A binder for this site on cell division cycle protein 16 homolog (isoform X2) has to solve a problem of mixed chemistry. The helical surface offers leucines, isoleucines and valines to bury, but among them lie acidic residues and a histidine, which are costly to cover without polar partners. All structures and binding effects described here were predicted by computation, and none was measured in the laboratory.

Target sequence: MFQVTVDKWEPLLNNLGHVCRKLKKYAEALDYHRQALVLIPQNASTYSAIGYIHSLMGNFENAVDYFHTALGLRRDDTFSVTMLGHCIEMYIGDSEAYIGNLK

Starting minibinder: EDFETAKNTLKTLRERGNPRVALLYALYQARKLIRGGKLSVKELVRIVKRDLTPEEVKALERAVERGDVEEVARIILKKVKE

Backbone model:
Amino acid sequence: MFQVTVDKWEPLLNNLGHVCRKLKKYAEALDYHRQALVLIPQNASTYSAIGYIHSLMGNFENAVDYFHTALGLRRDDTFSVTMLGHCIEMYIGDSEAYIGNLK
Amino acid sequence: EDFETAKNTLKTLRERGNPRVALLYALYQARKLIRGGKLSVKELVRIVKRDLTPEEVKALERAVERGDVEEVARIILKKVKE
């Protein structure tokens, strides 16, 4: 009974997150995916979805951290590895600005 | 766990023929992992020295010994831009 309820609600919350993302309602999208993580904290796809939303918002450091977490759960996640590379380049793109921010 | 994930991700980035991105990722993770006490300077040097000349490795080691985070980043980023 409880396990069946979790199995049904977690995908629904993630799907609502995807819909909100497509509507560019990023704060709502993040909230739905976070609720899904409360139910199943080991779902690599949910971390990838959160990372992707952060990348769309320009939050590249957060995006890298979430894709890193997703890769810890599913090592061969091609989407997460590809997006991590893109977000790292965006985050460190101006080396002089990056060096100035290290202090 | 985060260290093993970082090593596997770095290997994957290098295998995809993107060594520039692999160096950038190594820099990002090294800063985070060193602050968290999960990566030593020697491990950082081992990870990146494949892409550096012996002179650059010596410069990196000296910068780390001094705690000169700016110089560490400068060495790695200069190599990335080559």

The binder initially laid its first helix against the target's Leu71 and Val81. Its second helix ran across Ile88 and Ile92, with polar links to Asp65, His68 and Glu89, and its fifth met the target near Ile99.

The first variant changed Thr5 to Arg, Thr9 to Ala, Thr12 to Arg and Glu70 to Asp. Predicted affinity was lower, and no reliable binding arrangement emerged. Thr5 had rested on the target's His68, Leu71 and Gly72, and Thr12 on its Val81. Long, charged arginines may suit these largely nonpolar spots poorly, though no edit was tested alone.

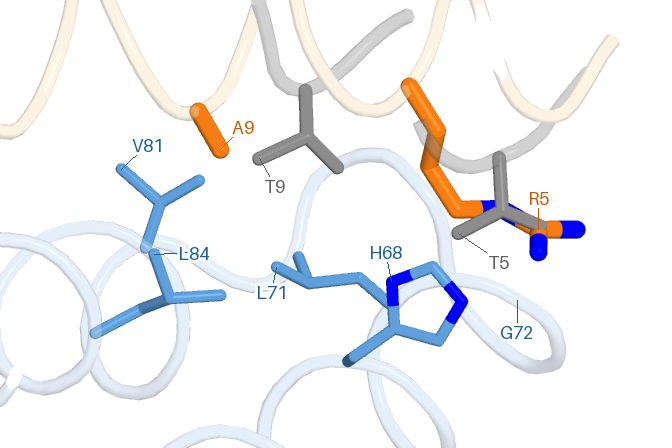
Thr5 to Arg and Thr9 to Ala, overlaid on the earlier pose near the target's His68, Leu71 and Leu84, with old side chains gray, new ones orange and target residues blue. These views use one predicted model apiece and draw its polar contacts as dashes; some don't hold up in repeat predictions, and the text doesn't count them.

Changing Leu13 to Arg and Val21 to Ala was predicted to weaken binding greatly, leaving the binder's placement uncertain. Leu13 had grazed the target's Val81 and Leu84, while Val21 had covered Gly85 and Glu89. The pair plausibly put charge into a greasy patch while removing packing next door.

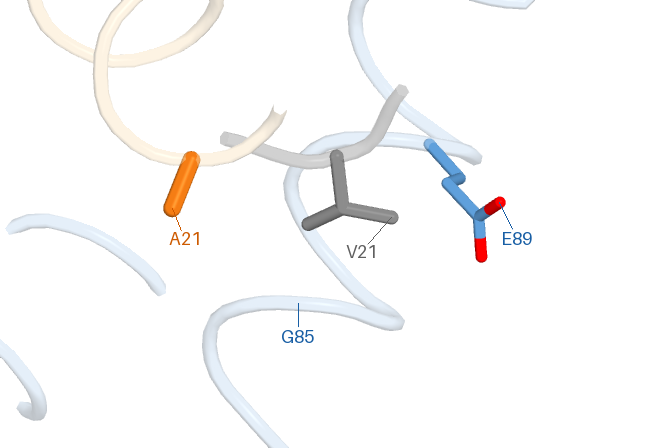
Val21 to Ala, overlaid on the earlier pose beside the target's Gly85 and Glu89.

The next variant combined Ala6 to Phe, Asn8 to Glu, Leu24 to Tyr and Tyr28 to Leu. Predicted affinity was about unchanged. Leu28 lacked the old tyrosine's hydrogen bond to the target's Asp65 and lay against Tyr91 and Tyr98, and the binder's Arg20 lost its salt bridge to Glu89. New contacts, including Tyr24 against the target's Tyr91, may have compensated. The starting design was retained.

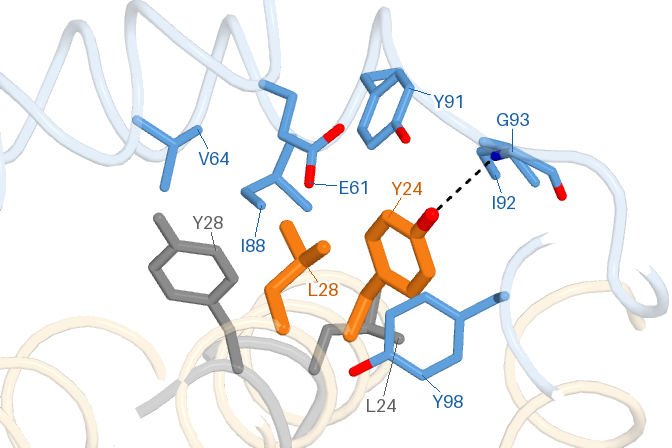
Tyr28 to Leu and Leu24 to Tyr, with the target's Val64, Ile88, Tyr91, Ile92 and Tyr98.

Thr9 to Val with Leu13 to Phe was predicted to strengthen binding. Both of these first-helix positions had only brushed the target. Now Val9 settled against its Leu71, and Phe13 spread over Val81, Leu84 and Gly85. Glycine has no side chain, so it probably left room for the ring. Both edits were carried forward.

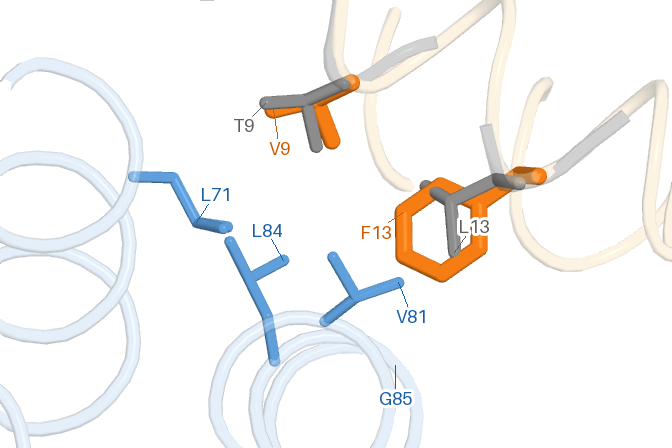
Leu13 to Phe and Thr9 to Val, with the target's Leu71, Val81, Leu84 and Gly85.

With Ala6 to Thr and Glu70 to Gln, predicted affinity stayed level. Position 6 remained marginal to the target's His68. Gln70, on the fifth helix, gained packing and a backbone hydrogen bond with the target's Ile99, but an exposed hydrogen bond may do little more than replace one to water. Neither edit was kept.

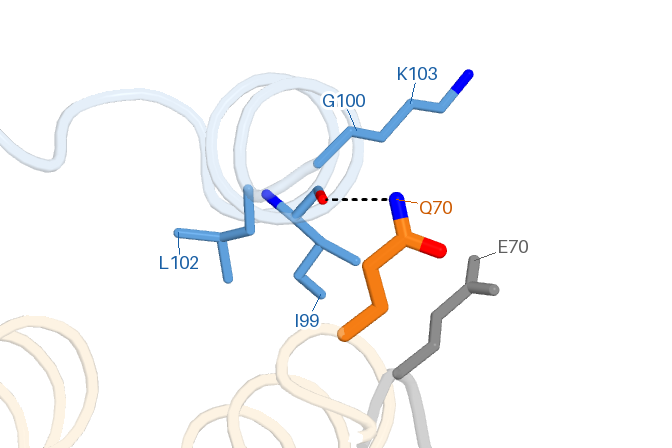
Glu70 to Gln, beside the target's Ile99 and Leu102.

A variant carrying Thr5 to Ala, Val21 to Ile, Tyr28 to Val and Gln29 to Met had much lower predicted affinity and could not be placed with confidence. Tyr28 had spanned the target's Glu61, Val64, Ile88 and Tyr91 while bonding to Asp65. Valine has neither that reach nor a hydroxyl, making it a reasonable suspect, although the other edits may have contributed.

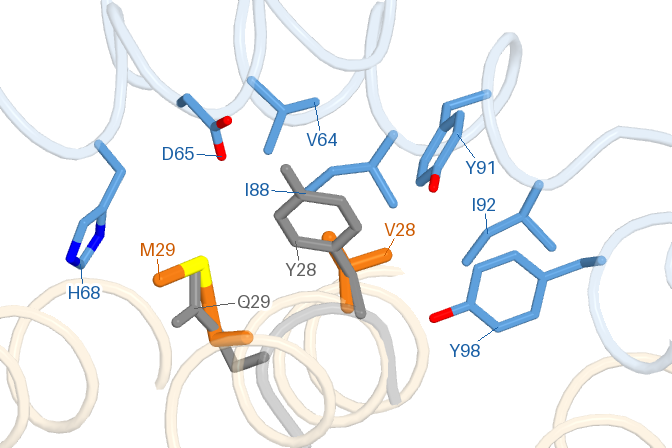
Tyr28 to Val and Gln29 to Met, near the target's Val64, Asp65, His68 and Tyr91.

Asp2 to Asn, Arg31 to Val, Lys32 to Tyr and Glu70 to Pro together left predicted binding much as it was. Position 32 gave up its salt bridge to the target's Asp65, and position 31 its hydrogen bond to the Asn101 backbone. Val31 and Pro70 both lay against the target's Leu102, perhaps offsetting those losses. The best design so far was unchanged.

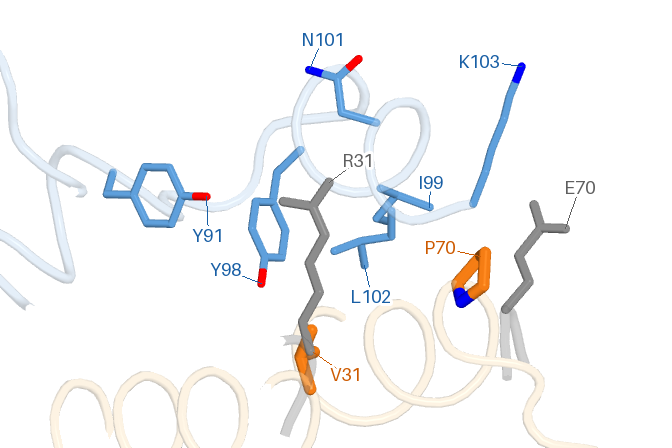
Arg31 to Val and Glu70 to Pro, near the target's Tyr98, Asn101, Leu102 and Lys103.

Next came Glu1 to Thr, Gln29 to Met, Arg35 to Gln and Ile47 to Leu, and predicted affinity was higher. On the second helix, Met29 packed against the target's His68, which the glutamine had by then only skimmed. Methionine's flexible, nonpolar chain can fit well against a ring. The other edited residues made no lasting target contact, but the binder's Leu27 reached Ile92 and its Lys32 gained a salt bridge to Glu61. Credit belonged to the set, which was adopted whole.

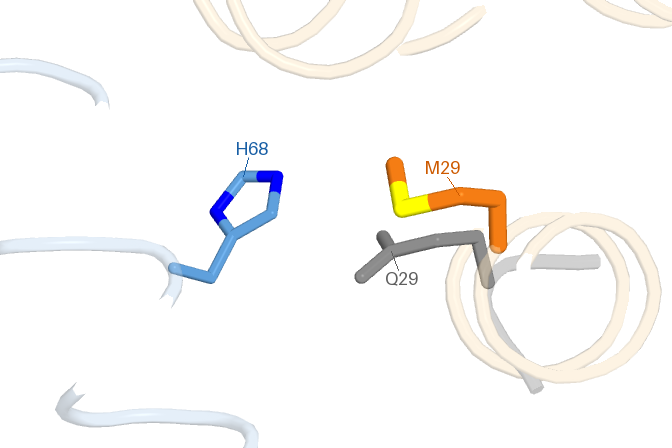
Gln29 to Met, beside the target's His68.

Thr12 to Ala, Arg20 to Gln, Leu24 to Ile and Lys32 to Glu were predicted to weaken binding sharply, and the modelled complex became unreliable. Arg20 had paired with the target's Glu89, and Lys32 with Glu61 and Asp65. Removing one positive charge and reversing the other probably turned attraction into repulsion, while packing on the target's Val81 and Ile88 may also have suffered.

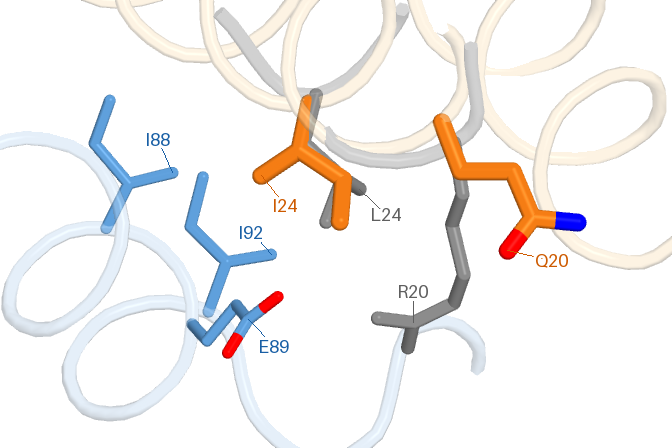
Leu24 to Ile and Arg20 to Gln, with the target's Ile88, Glu89 and Ile92.

Another variant brought Ala6 to Ser, Val9 to Trp, Tyr25 to Val and Glu70 to Val. Predicted affinity was far lower, with no trustworthy pose. Tyr25 had hydrogen-bonded to the target's His68 and leaned on Leu84, a dual role that valine cannot fill. Tryptophan may also have been too bulky beside the target's Leu71.

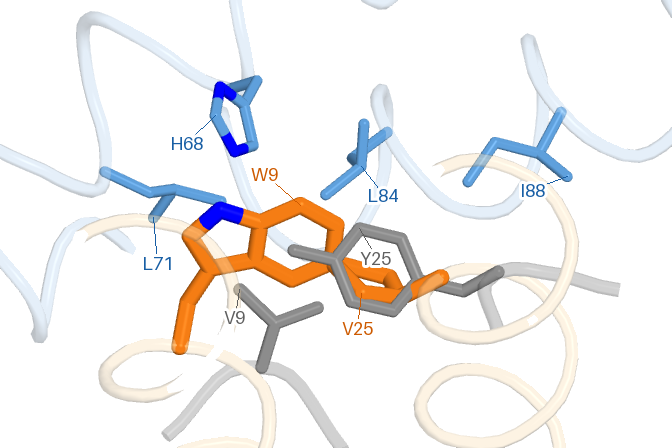
Val9 to Trp and Tyr25 to Val, near the target's His68, Leu71 and Leu84.

Ala22 to Ile with Arg50 to Glu, on the second and third helices, was predicted to strengthen binding. Neither position held a steady contact with the target before or after, so the contacts did not explain the gain. An effect on the binder's own fold was possible. This became the best design so far.

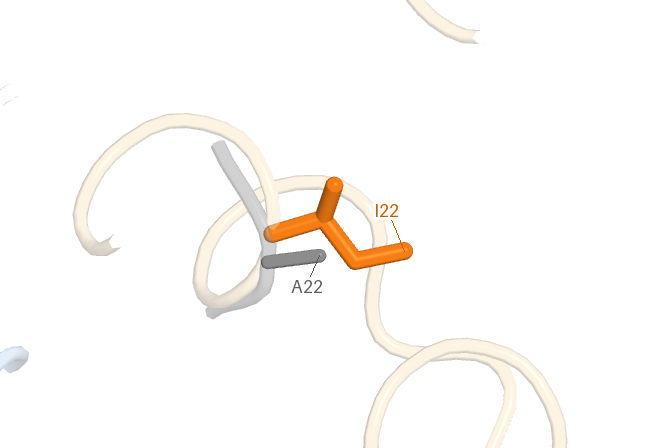
Ala22 to Ile, with no target residue close enough to be drawn.

Thr1 to Glu, Phe13 to Leu, Arg14 to Lys and Leu24 to Phe gave much lower predicted affinity. Leu13 only grazed the target's Val81, Leu84 and Gly85, which the ring had covered. Phe24 added contact with the target's Tyr91, but the binder's Arg31 lost its hydrogen bond to that residue. Since an aromatic residue at 24 had been tolerated earlier, losing Phe13 seemed the likelier cause.

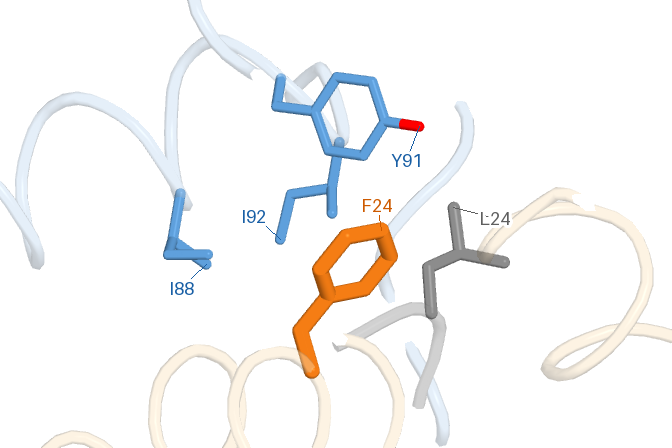
Leu24 to Phe, with the old binder overlaid on the new pose near the target's Ile88, Tyr91 and Ile92.

Pairing Tyr28 to Leu with Leu52 to Phe was predicted to weaken binding. Tyr28 had been lying against the target's Val64 and His68 and bonding to Asp65, whereas leucine met only Tyr91. The binder's Leu24 and Tyr25 also lost their hold on Ile88 and Leu84, respectively. Position 52, in a loop, stayed clear of the target.

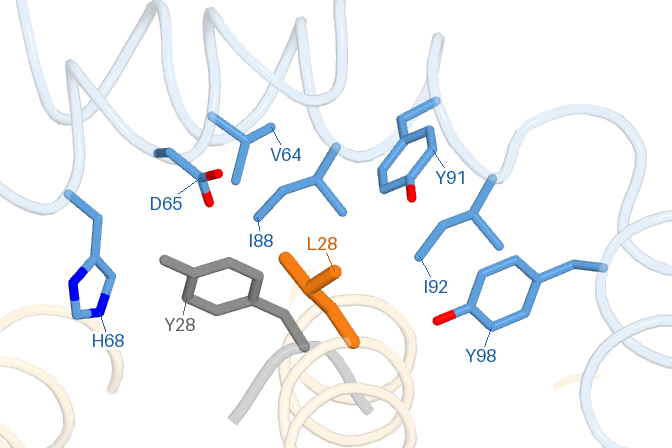
Tyr28 to Leu, with the target's Val64, Asp65, His68 and Tyr91.

Arg31 to Lys with Glu70 to Arg made no appreciable difference to predicted affinity and was not retained. Lysine preserved the salt bridge to the target's Glu61 and the hydrogen bond to Tyr91. Arg70 bonded to the target's Ile99 backbone, which, as with glutamine, brought no evident benefit.

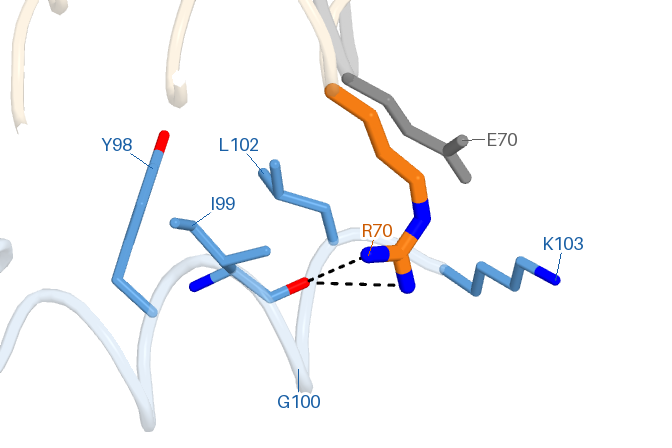
Glu70 to Arg, near the target's Ile99 and Leu102.

When Tyr28 to Leu was combined with Gln35 to Arg, predicted affinity was lower. Arg35 gained a hydrogen bond to the backbone of the target's Leu102, but Leu28 traded Val64, Asp65 and His68 for Ile88 and Tyr91. The binder's Tyr25 again slipped off Leu84.

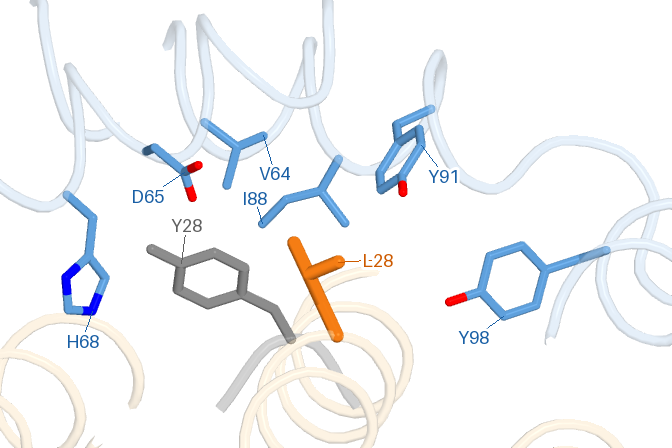
Tyr28 to Leu, with the target's Asp65, His68, Ile88 and Tyr91.

Tyr28 to Leu with Leu44 to Phe was also predicted to weaken binding. Position 44, on the third helix, made no steady target contact. Leu28 nestled among the target's Ile88, Tyr91 and Ile92, yet this greasy packing apparently did not replace the tyrosine's reach to Asp65.

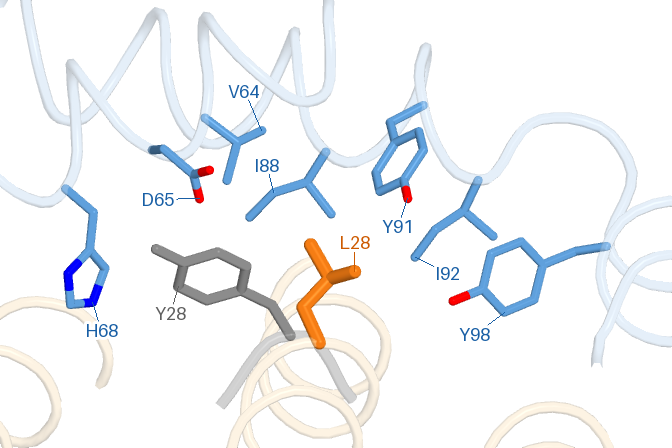
Tyr28 to Leu, among the target's Asp65, Ile88, Tyr91 and Ile92.

Asn18 to Ser with Tyr28 to Leu gave far lower predicted affinity. Leu28 made the same contacts as in the previous variant, and loop residue 18 lost only a faint touch on the target's Glu89, so the size of the drop was unexplained. Across these pairs, losing the tyrosine looked like the shared liability. Its earlier neutral replacement had come in a different background, with Tyr24 alongside.

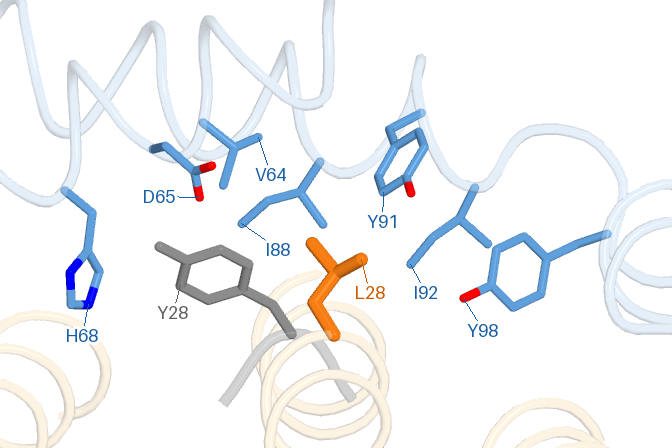
Tyr28 to Leu, near the target's Val64, Asp65, Ile88 and Ile92.

The overall best was the variant that introduced Ile22 and Glu50, carrying Thr1, Val9, Phe13, Met29, Gln35 and Leu47 from earlier steps. Its predicted affinity was far higher than that of the starting design, and its interface was modelled with confidence.

Final sequence: TDFETAKNVLKTFRERGNPRVILLYALYMARKLIQGGKLSVKELVRLVKEDLTPEEVKALERAVERGDVEEVARIILKKVKE

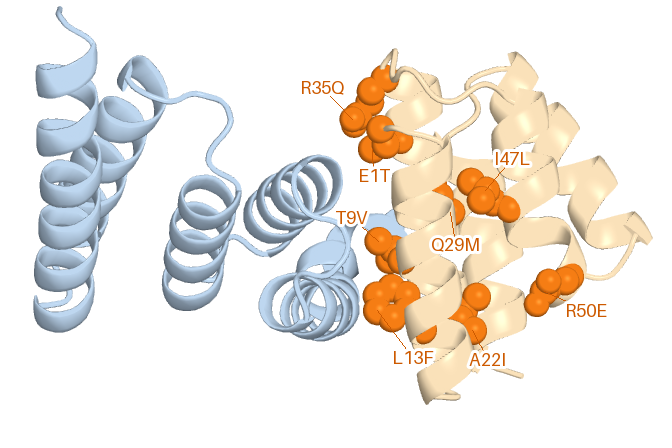
The final complex, with the target pale blue, the binder pale orange and the side chains that differ from the start as orange spheres.

For this target, the predictions favor an interface carried by the binder's first two helices. They favor an aromatic ring at 13 over the target's Val81, Leu84 and Gly85, compact residues at 5, 9 and 12, and nonpolar packing at 21 and 24. Tyrosines at 25 and 28 suit the mixed surface by packing while hydrogen-bonding to the target's His68 and Asp65. Positive side chains at 20, 31 and 32 complement its Glu89, Glu61 and Asp65, although those at 31 and 32 were replaceable in one combination, and position 70 tolerated varied chemistry. With the caution that edits were always tested in groups, the predictions argue against arginine on the first helix's nonpolar patch, tryptophan at 9, an acid at 32, and smaller aliphatic replacements for Phe13, Tyr25 or Tyr28.